User: What surface of the flagellar protein FlgP, from Alteromonadales, does this nanobody cover?

Target: MEPQDYPVLSAIGYAPIKAQRGATDSTKMLMAIKASKLDAYRELTEQVYGQKVDGSQTLSNFILSDERLSSSVQGVIRGARVIKSYPVGDDLYATELELDFKRVYDIYLSTARPKRVKDVHYY

Starting nanobody: EVQLVESGGGLVQTGDSLRLSCAASGSDISYGIMAWFRQAPGKQRELVARVFASGSEYYADFAKVRFTISRDTAKQTVYLQMSSLRPEDTAVYYCAVILDFSSYWGQGTQVTVSS

Predicted starting complex, target first:
């Protein structure tokens, strides 16, 4: 049995534009886009790892202790969908990411819990 | 790449306090997720505490009252302050960092709590 409430997680990352390395304004802008996306990934990772799964335990208890699970979940986070990418004011760039938590939970089920009878029957 | 070195373990008595340190080198860990794990002989490794880059902390039930995780980004170091130690806290303590889609682990430091 899958959890009924799969959140759609979203994260916004920010980066300054003018402070980026680069010889040209275009290069600085490209670096800011990349940096804002990395900032969003960092926030999204914390949201994923902070999800509660068993009363007081979070998903981080299980992910951090299992290297294969950790690698797979990090790959899903890296593949999160960019839903917005835009400048903000004069000197900030923002990237917004979205991730269906079901994708993370499916990895957990397939990797960590293949023997649970209730979880095998998805209704 | 990140290298992590734990220190501060040792032999202490029940009721003592001990501060573990984890020094990082190679990359700036201030954006990473920092955690302490422990492993007692014959037992599985278990999460003790973790702190997000945002500052959000989580503690296992056995650690909530007695242990505090913290970090000093200027020194690239994460700490575990342990108070009111019990023989049940005897374990090898490991530092871990999640940074840039990678997990890094230290070699561990032994903490032994005698009666």
């Amino acid at each position: 049995m899958e959890p009924q409430d799969y959140p759609v997680l979203s994260a916004i990352g920010y980066a300054p534009i003018k402070a980026q390395r680069g010889a040209t304004d275009s290069t600085k802008m490209l670096m800011a886009i990349k940096a804002s996306k990395l900032d969003a990934y960092r926030e999204l990772t914390e949201q994923v790892y902070g999800q509660k799964v068993d009363g007081s335990q979070t998903l981080s208890n299980f992910i951090l202790s299992d290297e294969r699970l950790s690698s797979s979940v990090q790959g899903v986070i890296r593949g999160a969908r960019v839903i917005k990418s835009y400048p903000v004011g004069d000197d900030l760039y923002a990237t917004e990411l979205e991730l269906d938590f079901k994708r993370v939970y499916d990895i957990y089920l397939s990797t960590a819990r293949p023997k649970r009878v209730k979880d095998v029957h998805y209704y | 790449e990140v290298q992590l070195v734990e220190s501060g373990g040792g032999l202490v008595q029940t009721g003592d306090s001990l501060r573990l340190s984890c020094a990082a080198s190679g990359s700036d860990i201030s954006y990473g997720i920092m955690a302490w794990f422990r492993q007692a002989p014959g037992k599985q490794r278990e999460l003790v505490a973790r702190v997000f880059a945002s500052g959000s902390e989580y503690y296992a039930d056995f650690a909530k009252v007695r242990f505090t995780i913290s970090r000093d980004t200027a020194k690239q170091t994460v700490y575990l302050q342990m108070s009111s130690l019990r023989p049940e806290d005897t374990a090898v303590y490991y530092c871990a960092v999640i940074l840039d889609f990678s997990s890094y682990w230290g070699q561990g430091t032994q903490v032994t709590v005698s009666s």

Expert: A mostly helical patch, where target Y41, Y49 and L64 lie among polar residues such as R42, E46, N61 and Q74. Numbering runs sequentially along each chain, without an antibody scheme. All structures and binding outcomes here are computed and would need confirming by experiment.

User: How does R50->K + F52->R in the binder look for binding?

Expert: Very poor; predicted binding deteriorates sharply. In CDR2, F52 lies against target E46, Y49 and G50, while R50 grazes target T58 and S60. The candidate cannot be placed reliably. Putting a charge where a ring packs may be responsible, but neither swap is isolated.

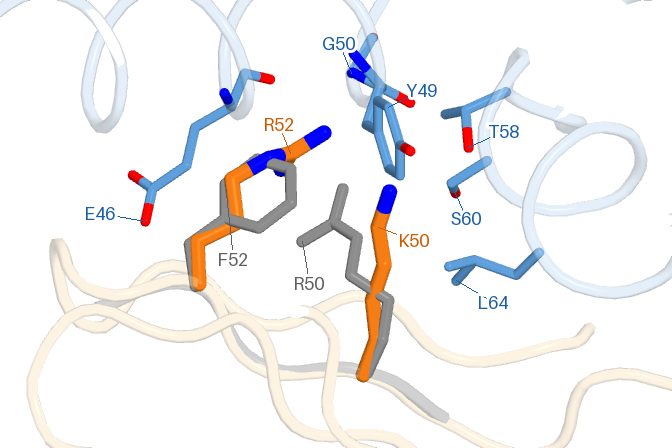
R50->K + F52->R overlaid on the earlier pose near target E46, Y49 and S60, with old side chains gray, new ones orange and target residues blue. Dashes in these pictures mark polar contacts in a single prediction; the discussion ignores those that don't recur across predictions.

User: What's S102->G likely to do to binding?

Expert: Likely very little, so the starting design stays. This CDR3 residue hydrogen-bonds to target Q74 through its backbone, which glycine also does.

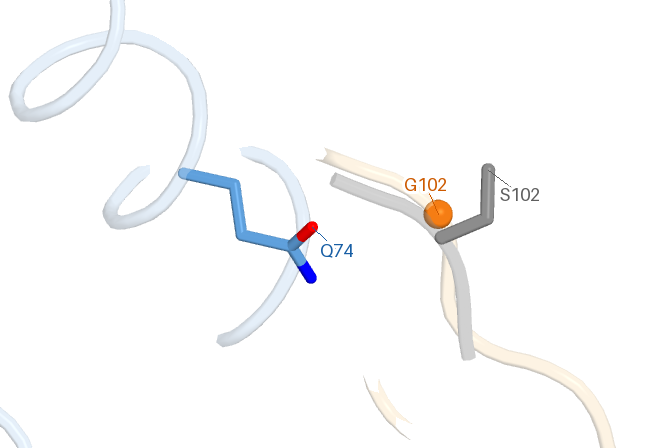
S102->G beside target Q74.

User: Would dropping Y31->H from the panel mean missing a better binder?

Expert: Yes, keep it; it is predicted to bind better and becomes the best design so far. Both rings at this CDR1 position rest against target R42, so the contacts don't explain the gain.

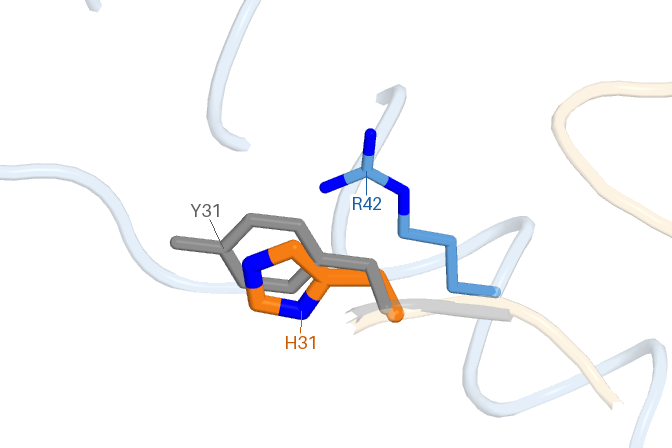
Y31->H beside target R42.

User: Report the expected outcome of R50->Y + S54->K relative to the best design so far.

Expert: Likely impaired. Binder position 50 trades a hydrogen bond to target S60 and packing against L64 for a bond to T58 and packing against S60. Position 54 gives up its hydrogen bond to target E46 for a salt bridge with E43. The new contacts apparently don't repay the losses.

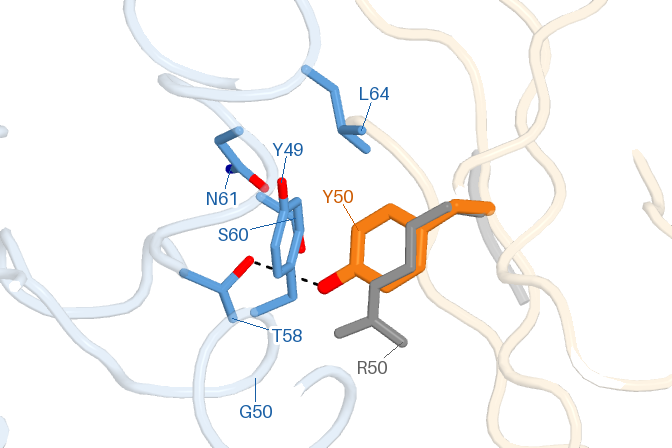
R50->Y near target T58, S60 and L64.

User: Weaker or stronger: the binder with I33->L?

Expert: Weaker, by prediction. This CDR1 side chain keeps target Y49 but shifts from E46 to L64, which binder R50 stops touching. Leucine's different branching may fit these neighbours less well, even though binder S54 adds a backbone hydrogen bond to target E46.

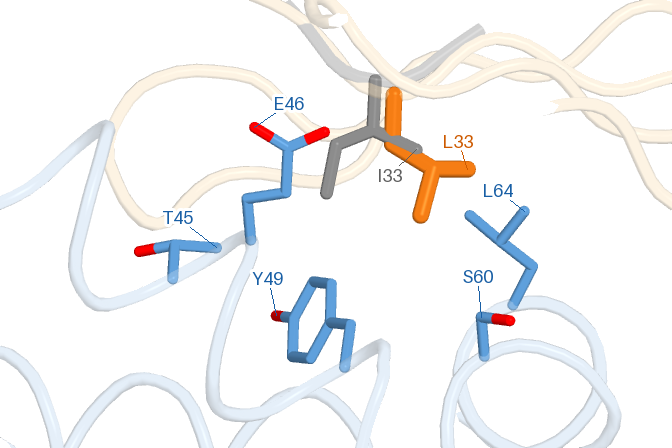
I33->L among target E46, Y49 and L64.

User: Is binding lower or higher after F101->Y?

Expert: Much lower, as modelled. F101 in CDR3 nestles among target Y41, Q74, I77 and R78, whereas tyrosine keeps only Y41 and R78. Its added hydroxyl may be too bulky or polar for the ring to seat fully.

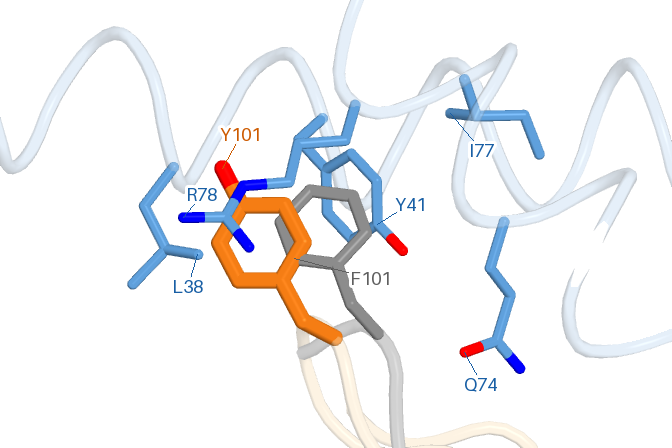
F101->Y among target Y41, Q74, I77 and R78.

User: How does I33->L + I98->A + S103->D look?

Expert: Very promising: predicted binding improves greatly, and all three swaps carry forward. L33 keeps target Y49 but leaves E46. In CDR3, the smaller A98 still touches target L64, and D103 retains serine's hydrogen bonds to target S70 and Q74 while also reaching L64. Binder F52 gains target S60, and the backbone bond to target E46 passes from binder A53 to S54. Since leucine alone hurts, context matters; perhaps shrinking position 98 makes room for it.

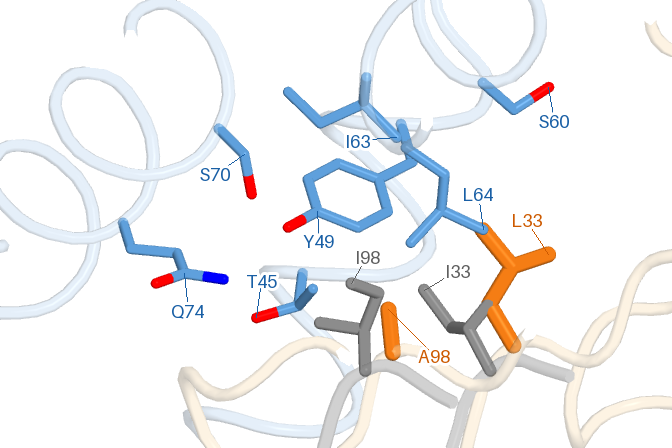
I33->L + I98->A near target Y49 and L64.

User: What's H31->D + F101->L + S102->A likely to do?

Expert: Likely diminish binding severely, with no dependable pose emerging. The candidate removes the H31 ring from target R42 and the F101 ring from the target's Y41 and I77 patch, while S102 only brushes target Q74. Lost ring packing is a plausible cause, though the blame can't be divided.

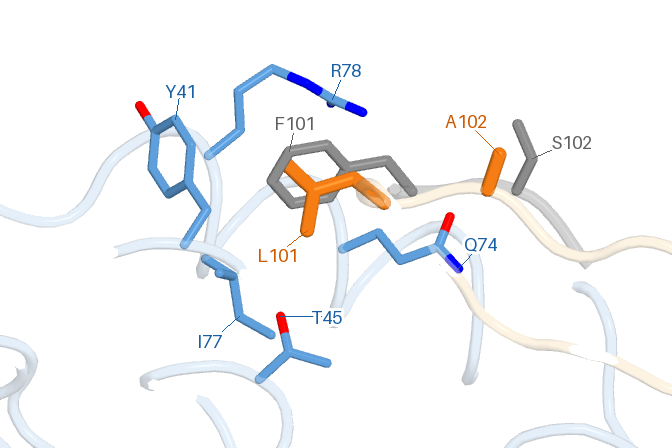
F101->L + S102->A near target Y41, Q74 and I77.

User: Would dropping Y58->N mean missing a better binder?

Expert: No, drop it; expected binding falls steeply. Y58 in CDR2 both leans on target N61 and hydrogen-bonds to it. Asparagine is polar too, but probably too short to do both jobs. With the candidate's placement uncertain, its contacts are unknown.

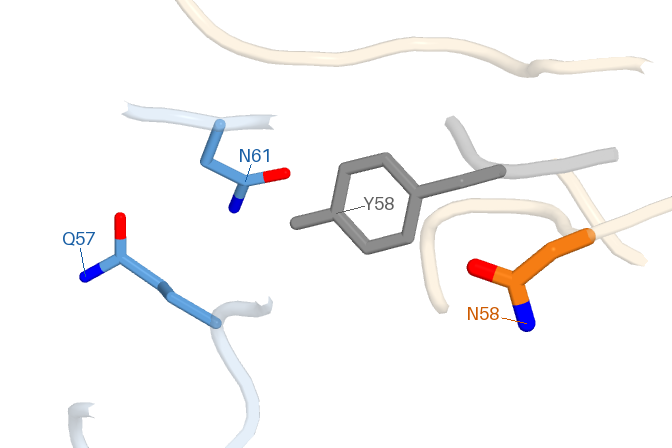
Y58->N near target Q57 and N61.

User: Report the expected outcome of L33->D.

Expert: Likely greatly impaired relative to the best design so far. Leucine sits against target Y49, and with aspartate no convincing complex forms in the prediction. Burying a carboxylate beside that ring probably costs too much in lost hydration.

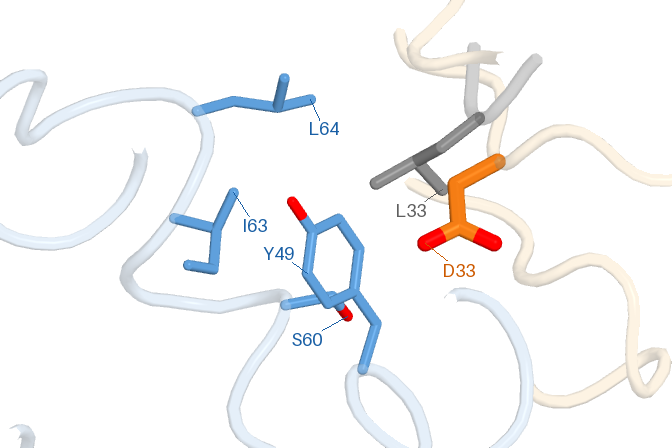
L33->D near target Y49, I63 and L64.

User: Weaker or stronger with F52->S + F101->Y + S102->N?

Expert: Far weaker computationally, with no settled binding arrangement. Serine removes the ring covering target E46, Y49, G50 and S60, and F101->Y is already damaging alone. Binder S102 has only a marginal contact to lose, but asparagine's effect can't be separated.

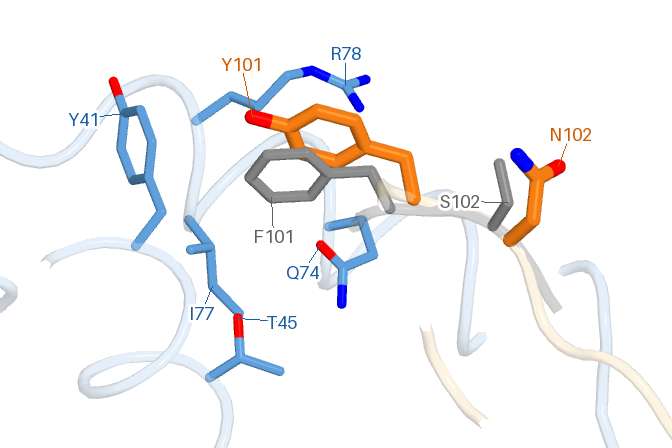
F101->Y + S102->N near target Y41, Q74 and R78.

User: Is binding lower or higher after L33->I + A98->I + S102->G?

Expert: Predicted to be much lower. I33 regains target E46 and I98 reaches target Y49, but binder D103 and W105 both lose target L64, and G102 makes no lasting contact. Because the glycine swap is neutral in the starting design, the isoleucines are likelier culprits, perhaps crowding their neighbours off L64.

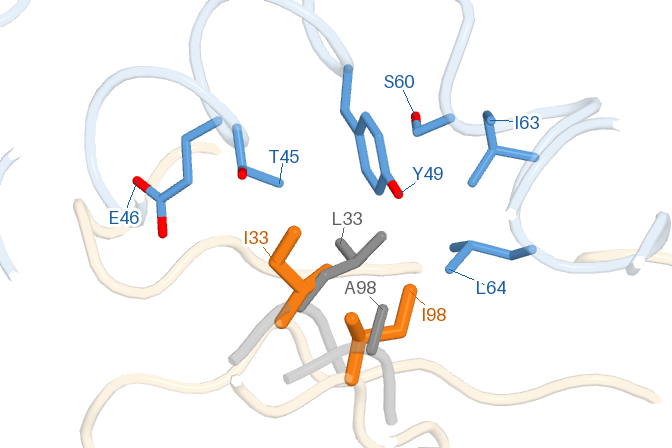
L33->I + A98->I near target E46, Y49 and L64.

User: How does F52->Y + S54->N + D103->G look?

Expert: Very poor; modelled binding deteriorates badly, leaving no trustworthy pose. The swaps add a hydroxyl to the ring near target Y49 and G50, replace the serine bonded to target E46, and delete the side chain meeting target L64, S70 and Q74. Any of these could contribute.

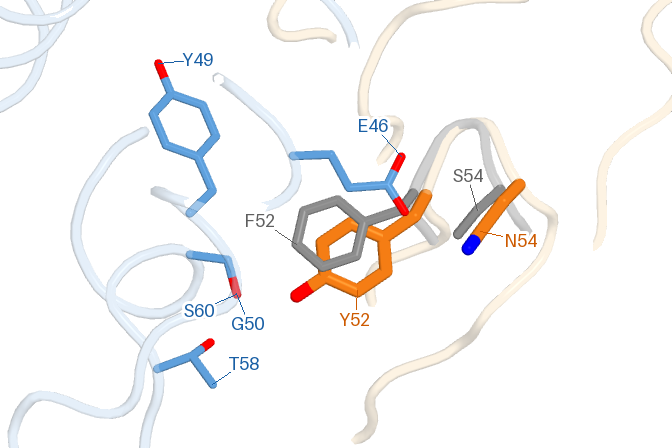
F52->Y + S54->N overlaid on the earlier pose near target E46, Y49 and G50.

User: What's F52->M + D103->N likely to do?

Expert: Likely enhance binding, making this the best design so far. M52 covers the same target residues as phenylalanine, and N103 preserves the contacts with target L64, S70 and Q74, so neither the ring nor the charge seems essential. The additions lie elsewhere: binder L33 reaches target S60, while binder R50 and Y58 gain hydrogen bonds to target N61 and Q57, respectively. Flexible methionine may let its neighbours settle, though either swap could be responsible.

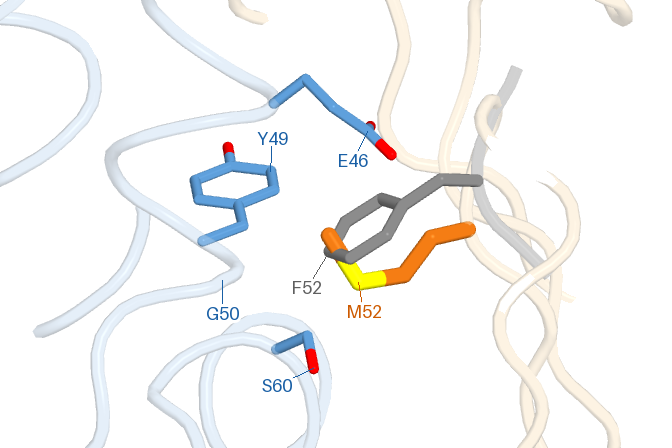
F52->M against target E46, Y49, G50 and S60.

User: Would dropping A98->K + S102->G mean missing a better binder?

Expert: No; predicted binding declines. K98 keeps target L64 and adds Y49 and a hydrogen bond to Q74. However, binder G102 has no stable contact, and binder F101 loses target Y41, Q74 and I77. The long lysine may gain its contacts by displacing that ring.

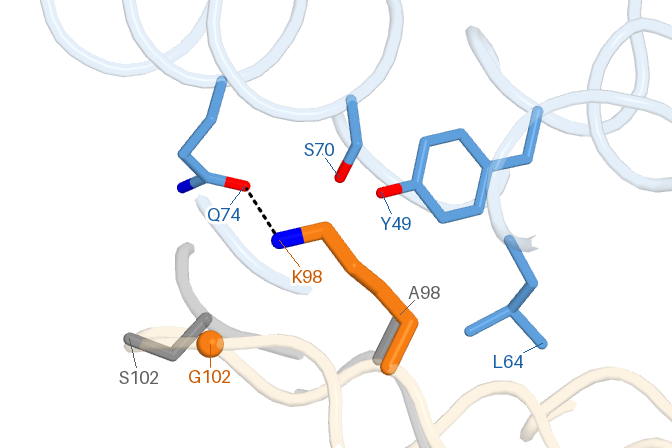
A98->K + S102->G near target Y49, L64 and Q74.

User: Weaker or stronger with L33->Y?

Expert: Weaker, in the model. Tyrosine retains target Y49, S60 and L64, adding I63 and a hydrogen bond to the S60 backbone. Yet binder H31 loses its hydrogen bond to target R42, and binder A96 loses target L64. The larger ring seems to gain locally at the expense of the wider fit.

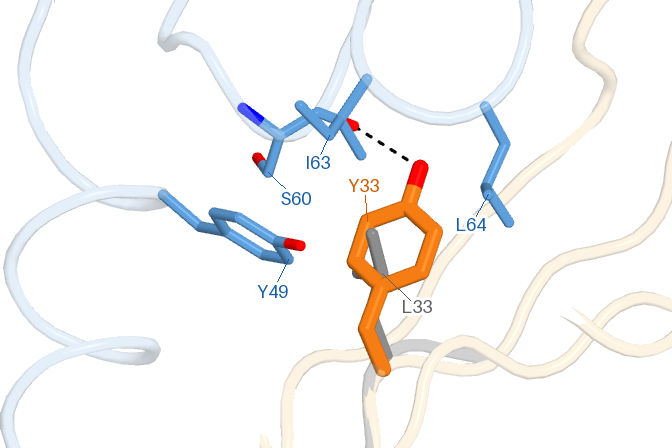
L33->Y among target Y49, S60, I63 and L64.

User: Which design comes out best overall?

Expert: The one carrying Y31->H + I33->L + F52->M + I98->A + S103->N, predicted to bind far better than the start, with a confidently modelled interface.

Its sequence: EVQLVESGGGLVQTGDSLRLSCAASGSDISHGLMAWFRQAPGKQRELVARVMASGSEYYADFAKVRFTISRDTAKQTVYLQMSSLRPEDTAVYYCAVALDFSNYWGQGTQVTVSS

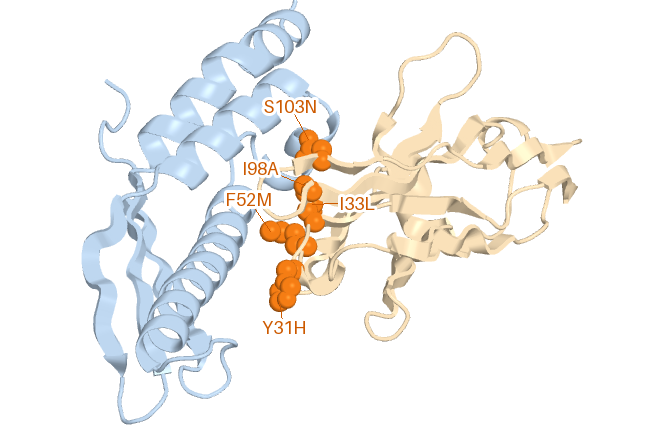
The final complex, with the target pale blue, the binder pale orange and side chains changed from the start as orange spheres.

User: What does this target want from a binder?

Expert: The predictions favor closely fitted nonpolar packing: phenylalanine at binder 101 against target Y41 and I77, methionine at 52 over target Y49 and G50, and leucine at 33 together with a small alanine at 98 around target L64. The binder's framework F37 and L47 also make contact, though no candidate varies them.

Around that core, they favor binder H31 at target R42, S54 at target E46, R50 and Y58 at target N61, and asparagine or aspartate at 103 bonding to target S70 and Q74. Several of these preferences rest on combined swaps. Binder D100, never varied, adds a salt bridge to target R42.

They disfavor a hydroxyl on the ring at binder 101, aspartate or tyrosine at 33, shortening Y58 to asparagine, and combinations with a polar residue at 52 or bulk at 98. Above all, they disfavor extra local contacts that come at the cost of established ones elsewhere.